Designing a minibinder against a Blastopirellula protein

The target is the carboxypeptidase regulatory-like domain-containing protein from Blastopirellula.

Target sequence: MKTRKAVGLGLVALLIGTLGCTAERRLPDRIDVTGKVTLGGEPLPAGSISFSSEKDIADGMVASADIKDGQYAAKVPLGEKKVVIHSIIQTSDPAHEFMDLIPVQYNKKSTLTADVSVGNSEFDFHLTK

Starting binder sequence: QRRRRRLRRRLRRLIQRIQRELERNPNPEEFRVEFGGVELSAEDALNLLRVLINQVFDEFEDDDDPEERRRVRRYMREYREIRRQLQ

Structure prediction before any mutation:
Amino acid sequence: MKTRKAVGLGLVALLIGTLGCTAERRLPDRIDVTGKVTLGGEPLPAGSISFSSEKDIADGMVASADIKDGQYAAKVPLGEKKVVIHSIIQTSDPAHEFMDLIPVQYNKKSTLTADVSVGNSEFDFHLTK
Amino acid sequence: QRRRRRLRRRLRRLIQRIQRELERNPNPEEFRVEFGGVELSAEDALNLLRVLINQVFDEFEDDDDPEERRRVRRYMREYREIRRQLQ
């Protein structure tokens, strides 16, 4: 049995009784989150997306995924997340060996968010150049 | 800047620990790395690595320092190899 190092206060918020129903009656730690990413109206061919909160960072539960052909799938903890998107490419130009195709308002200065819940787990991001 | 140095140090440490674990346990299902007081699975380690590499890149993009360019190039190469092994 693996023991998580995050022995936090309040880790056992509520235990629902084990009356012989389904084995587990708790909210999932993470849920499947999916969506589409476009840049300038076109599916983003390749990149990465991350979902985080201050709590997730402290708990070591930052979620991220690769974006492939304008689509992504990640396992994301519940709650309000800041979303950051990158598409870093390597070029043959010595002055610009690495470039991010995504504008800074969607990564370093991102204000993108997602409120992740069981009933709200699909988020599309249509980015402008 | 001091923030950029801390980010690079965190990234380098994570890469080194992942590489060391991969040398001992190439099977992702048995992969475990301690980082920042937390034990990371292969999936968690890759998630964090992806975030850290991108943060380092964000702080670098406006920098003309040739040594920093070589470091970032190395980190991107190592990240791609780790991703290939953990996916």

All structures and binding outcomes here are predictions, with no affinity measurements behind them.

What does p.Glu34Met + p.Arg50Met + p.Asp58Glu + p.Arg83Met do to the starting binder? Computed binding goes down, so the start remains the current lead. Binder Arg50 and Arg83 both form salt bridges with target Asp66, which uncharged methionines cannot keep. Position 50 also loses its hydrogen bonds to target Ser64, and the binder shifts. These polar losses are plausible causes, though none is tested alone.

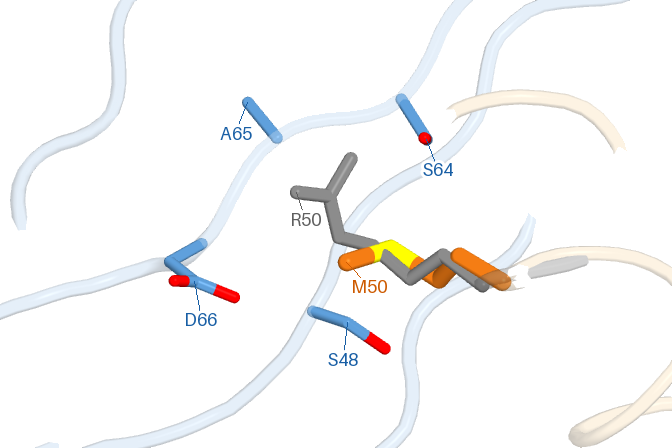
Binder p.Arg50Met is shown with the old side chain gray, the new one orange, and target Ser48, Ser64 and Asp66 blue. Throughout, dashed lines are the polar contacts of just the one model drawn; a bond that most other predictions lack is treated as absent in the text.

How does p.Arg32Tyr + p.Val38Ile + p.Arg69Leu + p.Gln87Ser fare? Computed binding goes down, and the design is dropped. Binder Ile38 and Leu69 add packing, but hydrogen bonds from binder Gln87 to target Asp66 and binder Arg80 to target Gln90 disappear, perhaps outweighing that gain.

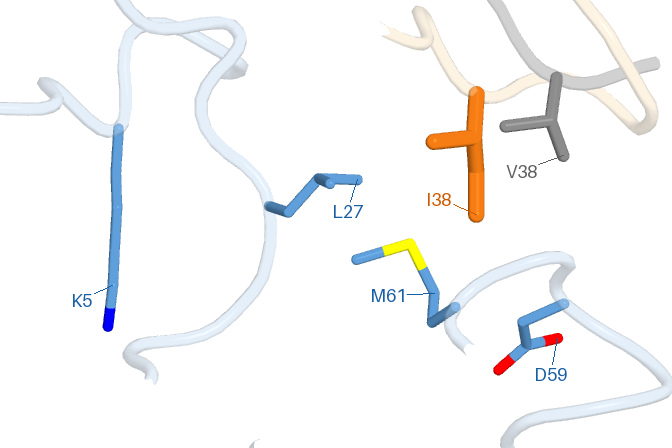
Binder p.Val38Ile appears with target Asp59 and Met61.

What follows from p.Asp58Gln, in the second helix? Computed binding goes down sharply, so aspartate stays. Glutamine trades a hydrogen bond with target His86 for one with Asn107. It also removes a negative charge beside target Lys108, suggesting that this site prefers an acid.

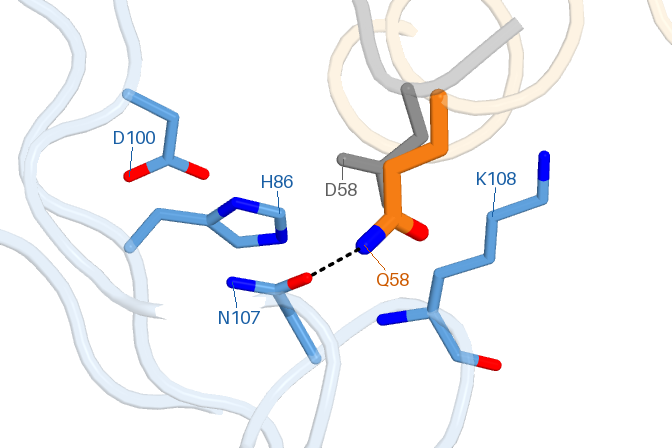
Binder p.Asp58Gln is drawn with target His86, Asn107 and Lys108.

What about p.Asn54Met, one helical turn earlier? Computed binding goes up, making this the current lead. Asparagine hydrogen-bonds to target Ser48 and His86, whereas methionine lies against His86 and Ile88. A flexible nonpolar side chain probably suits that ring and hydrocarbon surface better than a short amide.

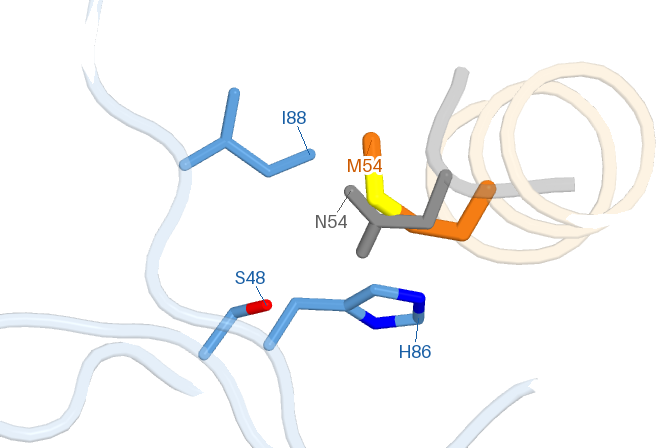
Binder p.Asn54Met appears with target Ser48, His86 and Ile88.

With binder Met54 in place, what does p.Asp58Glu do? Computed binding holds about level, and the current lead stands. Glutamate preserves both the charge and the hydrogen bond to target His86, supporting the idea that acidity matters more here than length.

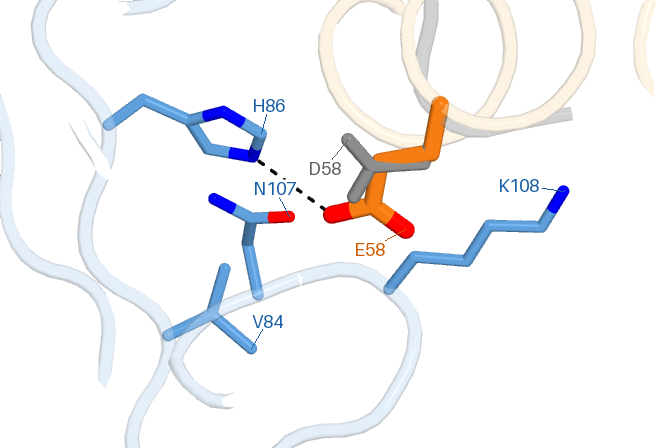
Binder p.Asp58Glu is shown with target His86, Asn107 and Lys108.

How does p.Arg73Ile, in the third helix, compare? Computed binding hardly moves, and the substitution is not adopted. Isoleucine loses the salt bridge to target Glu97 but still rests against Glu97 and Phe98, so that charge pair seems dispensable.

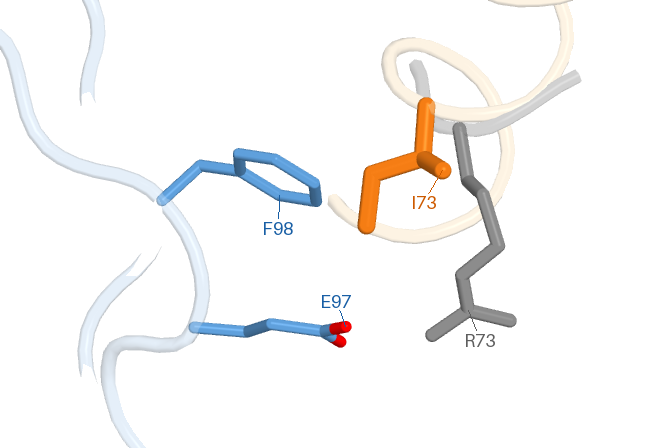
Binder p.Arg73Ile appears with target Glu97 and Phe98.

What comes of p.Arg50Lys + p.Arg69Gln + p.Arg73His + p.Met76Thr? Computed binding goes down steeply, leaving the current lead in place. Binder Lys50 keeps a salt bridge to target Asp66, but binder Arg83 loses its own, and positions 69 and 73 also shed polar contacts. Binder Met76 covers target Ile88 and Phe98, where the shorter threonine makes no lasting contact. Uncovering this hydrophobic patch may explain part of the fall.

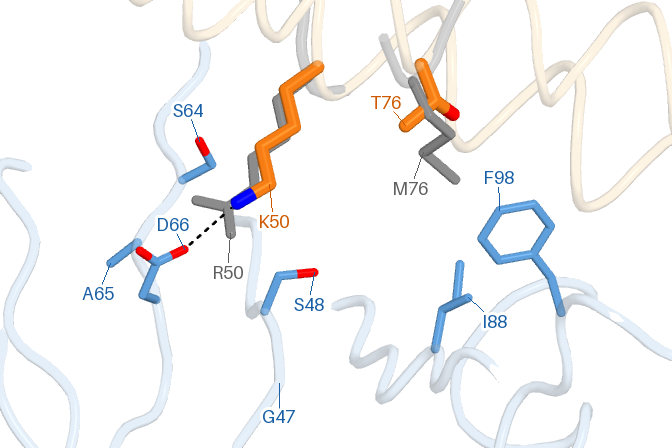
Binder p.Arg50Lys + p.Met76Thr is drawn with target Ser48, Asp66, Ile88 and Phe98.

Where does p.Leu7Ile + p.Arg50His + p.Glu61Arg + p.Arg73Ile leave the binder? Computed binding goes up, and all four enter the current lead. Binder His50 gives up the bridge to target Asp66 but hydrogen-bonds to target Ser48. In a binder loop, Arg61 newly pairs with target Asp100, which glutamate would tend to repel, and hydrogen-bonds to target Asn107. Binder Ile73 preserves its packing, while Ile7 makes no lasting target contact. Positions 50 and 61 are plausible contributors, but the binder also shifts, and credit cannot be divided.

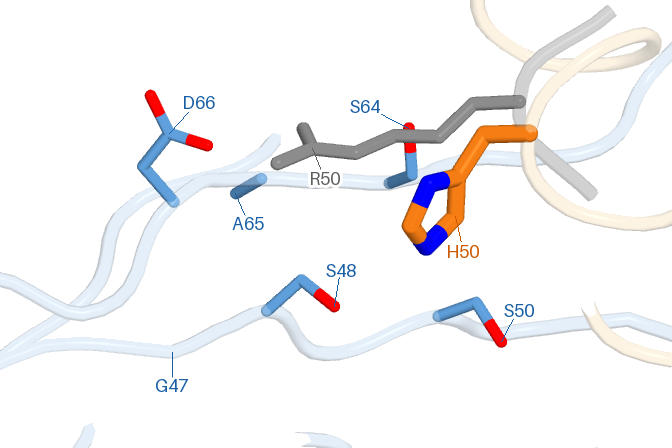
Binder p.Arg50His appears with target Ser48, Ser64 and Asp66.

What is the effect of p.Asp44Asn, in the second helix? Computed binding is essentially unchanged, so aspartate remains. The salt bridge to target Arg30 becomes a hydrogen bond, which apparently serves about as well.

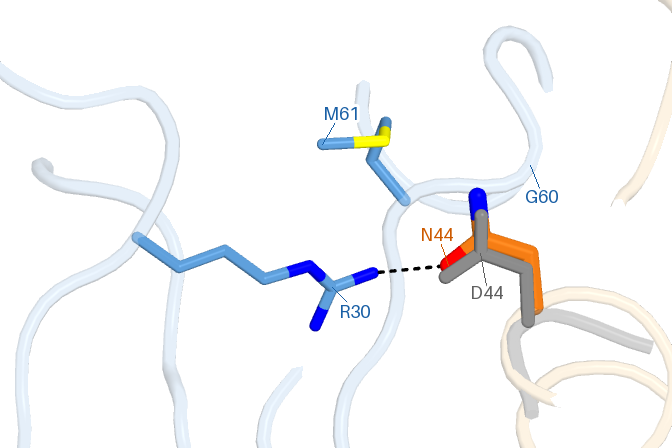
Binder p.Asp44Asn is shown with target Arg30.

How does p.Arg10Met + p.Arg61Gln + p.Met76Thr + p.Arg77Leu turn out? The design is discarded, as computed binding goes down a long way. Binder positions 61 and 77 lose salt bridges to target Asp100 and Glu97, respectively, and positions 76 and 77 release target Phe98. Threonine at 76 has now accompanied two large falls, although never alone.

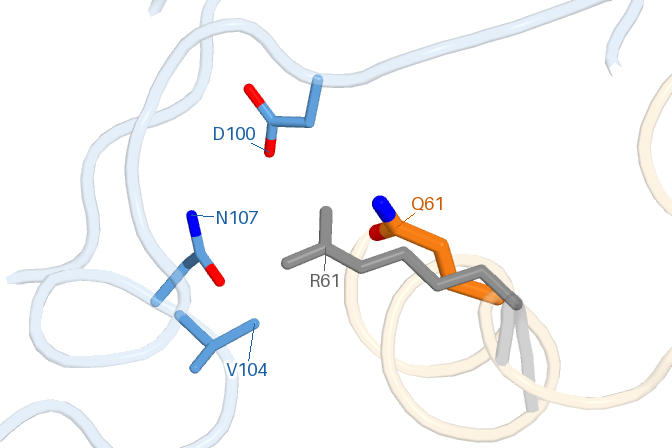
Binder p.Arg61Gln appears with target Asp100 and Asn107.

What happens with p.Asp44Thr + p.Met54Glu + p.Arg61Phe + p.Ile73Leu? Computed binding goes down heavily, and the current lead is kept. The binder cannot be placed reliably, so no new contacts explain the result. Putting a charge where binder Met54 lies against the target is one possible cost.

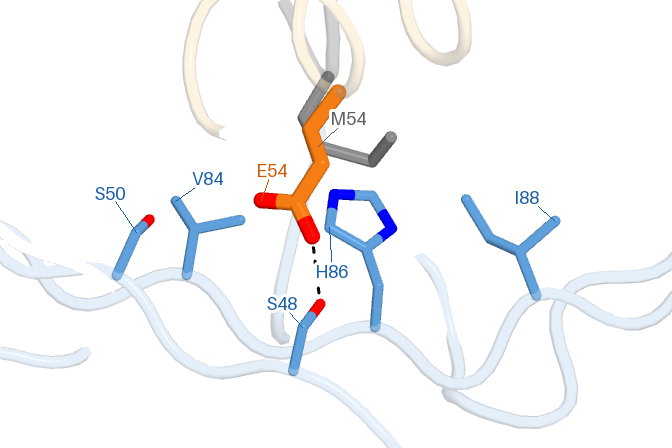
Binder p.Met54Glu is drawn with target Ser48, His86 and Ile88.

And p.Arg61Ala + p.Ile73Thr + p.Arg77Gln + p.Arg83Leu? Computed binding stays about the same, and none is carried forward. The three arginines' salt bridges to target Asp100, Glu97 and Asp66 vanish, while binder Thr73 still meets target Phe98. New contacts from binder Phe57 and Arg69 may compensate. Tolerance at 61 and 77 strengthens the suspicion that losing binder Met76 matters in the earlier falls.

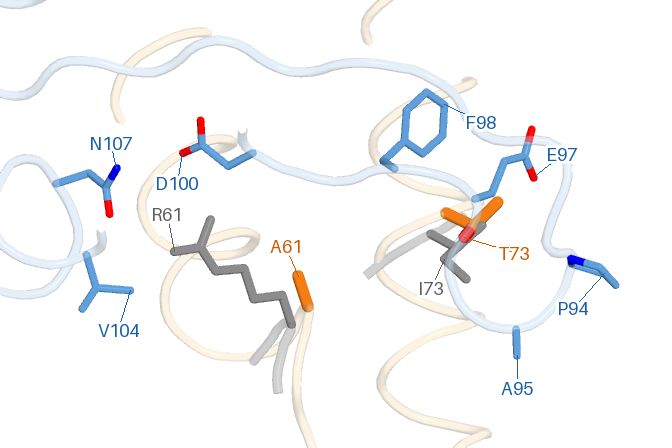
Binder p.Arg61Ala + p.Ile73Thr appears with target Glu97, Phe98 and Asp100.

What does p.Leu40Gln + p.Asn47Trp + p.His50Thr + p.Asp58Glu bring? Computed binding goes down sharply, and the design is set aside. In the current lead, binder Leu40 touches target Gly60, while binder Asn47 and His50 hydrogen-bond to target Ser64 and Ser48. Bulky tryptophan might disrupt that fit, but without a trustworthy model of the new complex this is conjecture.

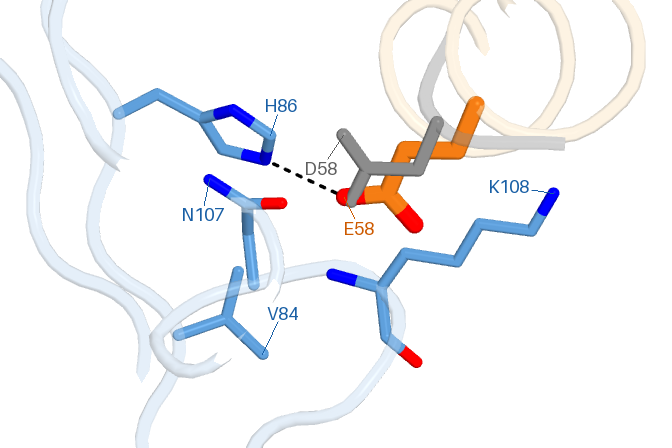
Binder p.Asp58Glu is drawn with target Val84, His86, Asn107 and Lys108.

How does p.Asp44Glu + p.Leu52His + p.Ile73Val + p.Arg77Gln compare? Little changes in computed binding, so the current lead holds. Binder position 44 switches its salt bridge from target Arg30 to Lys5. Binder Gln77 largely withdraws from target Glu97 and Phe98, but valine at 73 still covers both, which may suffice.

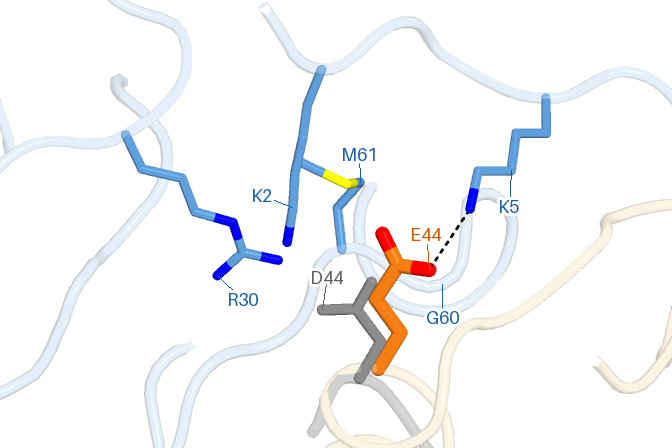
Binder p.Asp44Glu appears with target Lys5 and Arg30.

What does p.Glu67Ala do in the third helix? Computed binding stays about level, and glutamate is retained. Neither side chain makes lasting contact with the target, which likely explains the indifference.

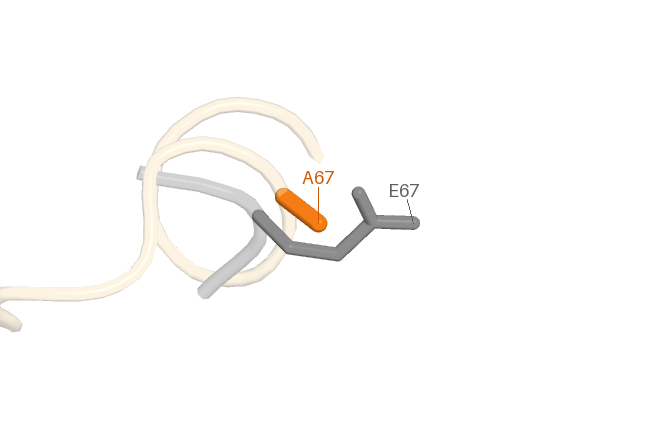
Binder p.Glu67Ala is shown with no target residue near enough to draw.

What results from p.Leu48Val + p.Met54Phe + p.Arg61His + p.Ile73Glu? Computed binding is much as before, leaving the current lead unchanged. Binder Phe54 lies against target His86 and Ile88, consistent with a nonpolar preference there. Binder Glu73 hydrogen-bonds to the backbone of target Glu97 and Phe98 but approaches Glu97's negative charge, so gains and costs may cancel.

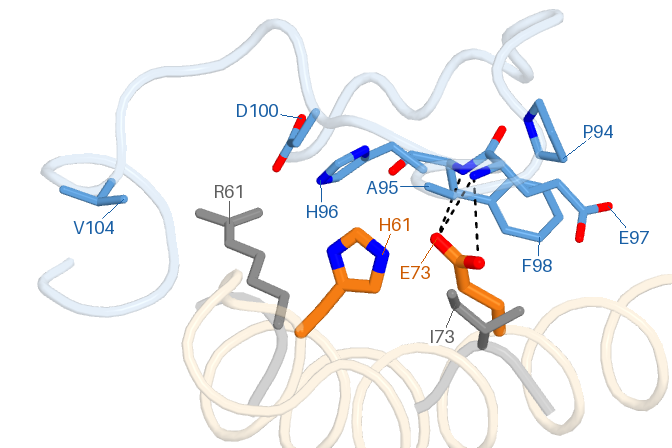
Binder p.Arg61His + p.Ile73Glu appears with target Glu97, Phe98 and Asp100.

How does p.Glu30Arg + p.Glu39Val + p.Leu52Phe + p.Arg80Ile fare? Computed binding goes up, and all four are kept. Binder Phe52 settles against target Ile57, which leucine only grazes. Binder Ile80 loses a hydrogen bond to target Gln90 but stays against target Phe98. Binder positions 30 and 39 make no lasting target contact. Better hydrophobic packing is a reasonable explanation, although no substitution is isolated.

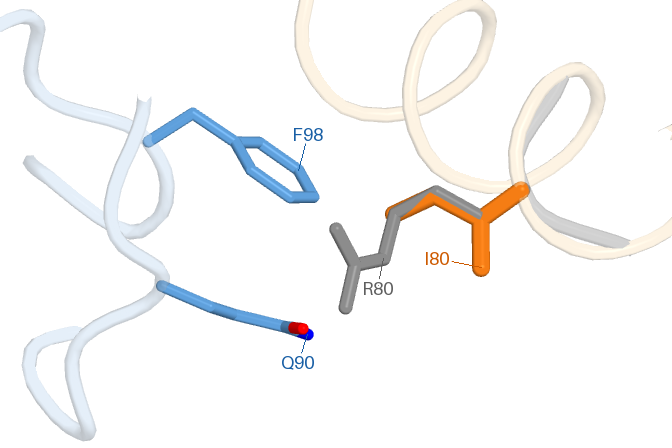
Binder p.Arg80Ile is shown with target Gln90 and Phe98.

This last design is the best overall, with computed binding far above the start. It carries p.Leu7Ile + p.Glu30Arg + p.Glu39Val + p.Arg50His + p.Leu52Phe + p.Asn54Met + p.Glu61Arg + p.Arg73Ile + p.Arg80Ile.

Final binder sequence: QRRRRRIRRRLRRLIQRIQRELERNPNPERFRVEFGGVVLSAEDALNLLHVFIMQVFDEFRDDDDPEERRRVIRYMREYIEIRRQLQ

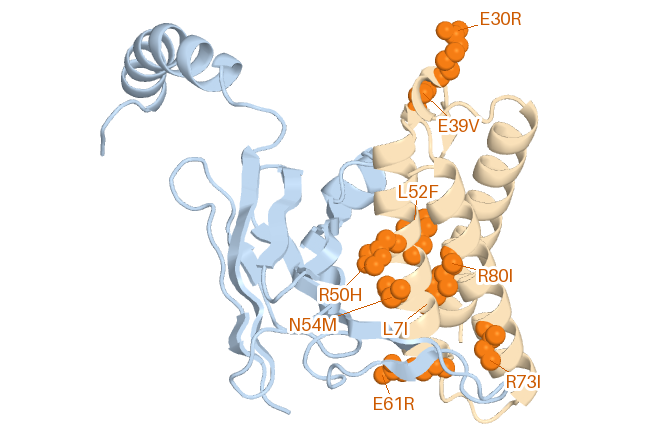
The final complex shows the target in pale blue and the binder in pale orange, with side chains that differ from the start as orange spheres.

The predictions most clearly favor a nonpolar side chain at binder position 54, against target His86 and Ile88, and an acid at 58, beside target His86 and Lys108. Evidence from combined substitutions also favors covering target Ile88 and Phe98, a job shared by binder Phe57, Met76 and Ile80, and placing binder Phe52 against target Ile57. Binder Asn47 and His50 supply hydrogen bonds to target Ser64 and Ser48 in the best model.

Binder position 73 accepts varied side chains that preserve packing, and the salt bridges from 44, 61, 77 and 83 appear replaceable. The predictions argue against a neutral amide at 58 and, less certainly because other substitutions accompany them, against threonine at 76, glutamate at 54 and tryptophan at 47.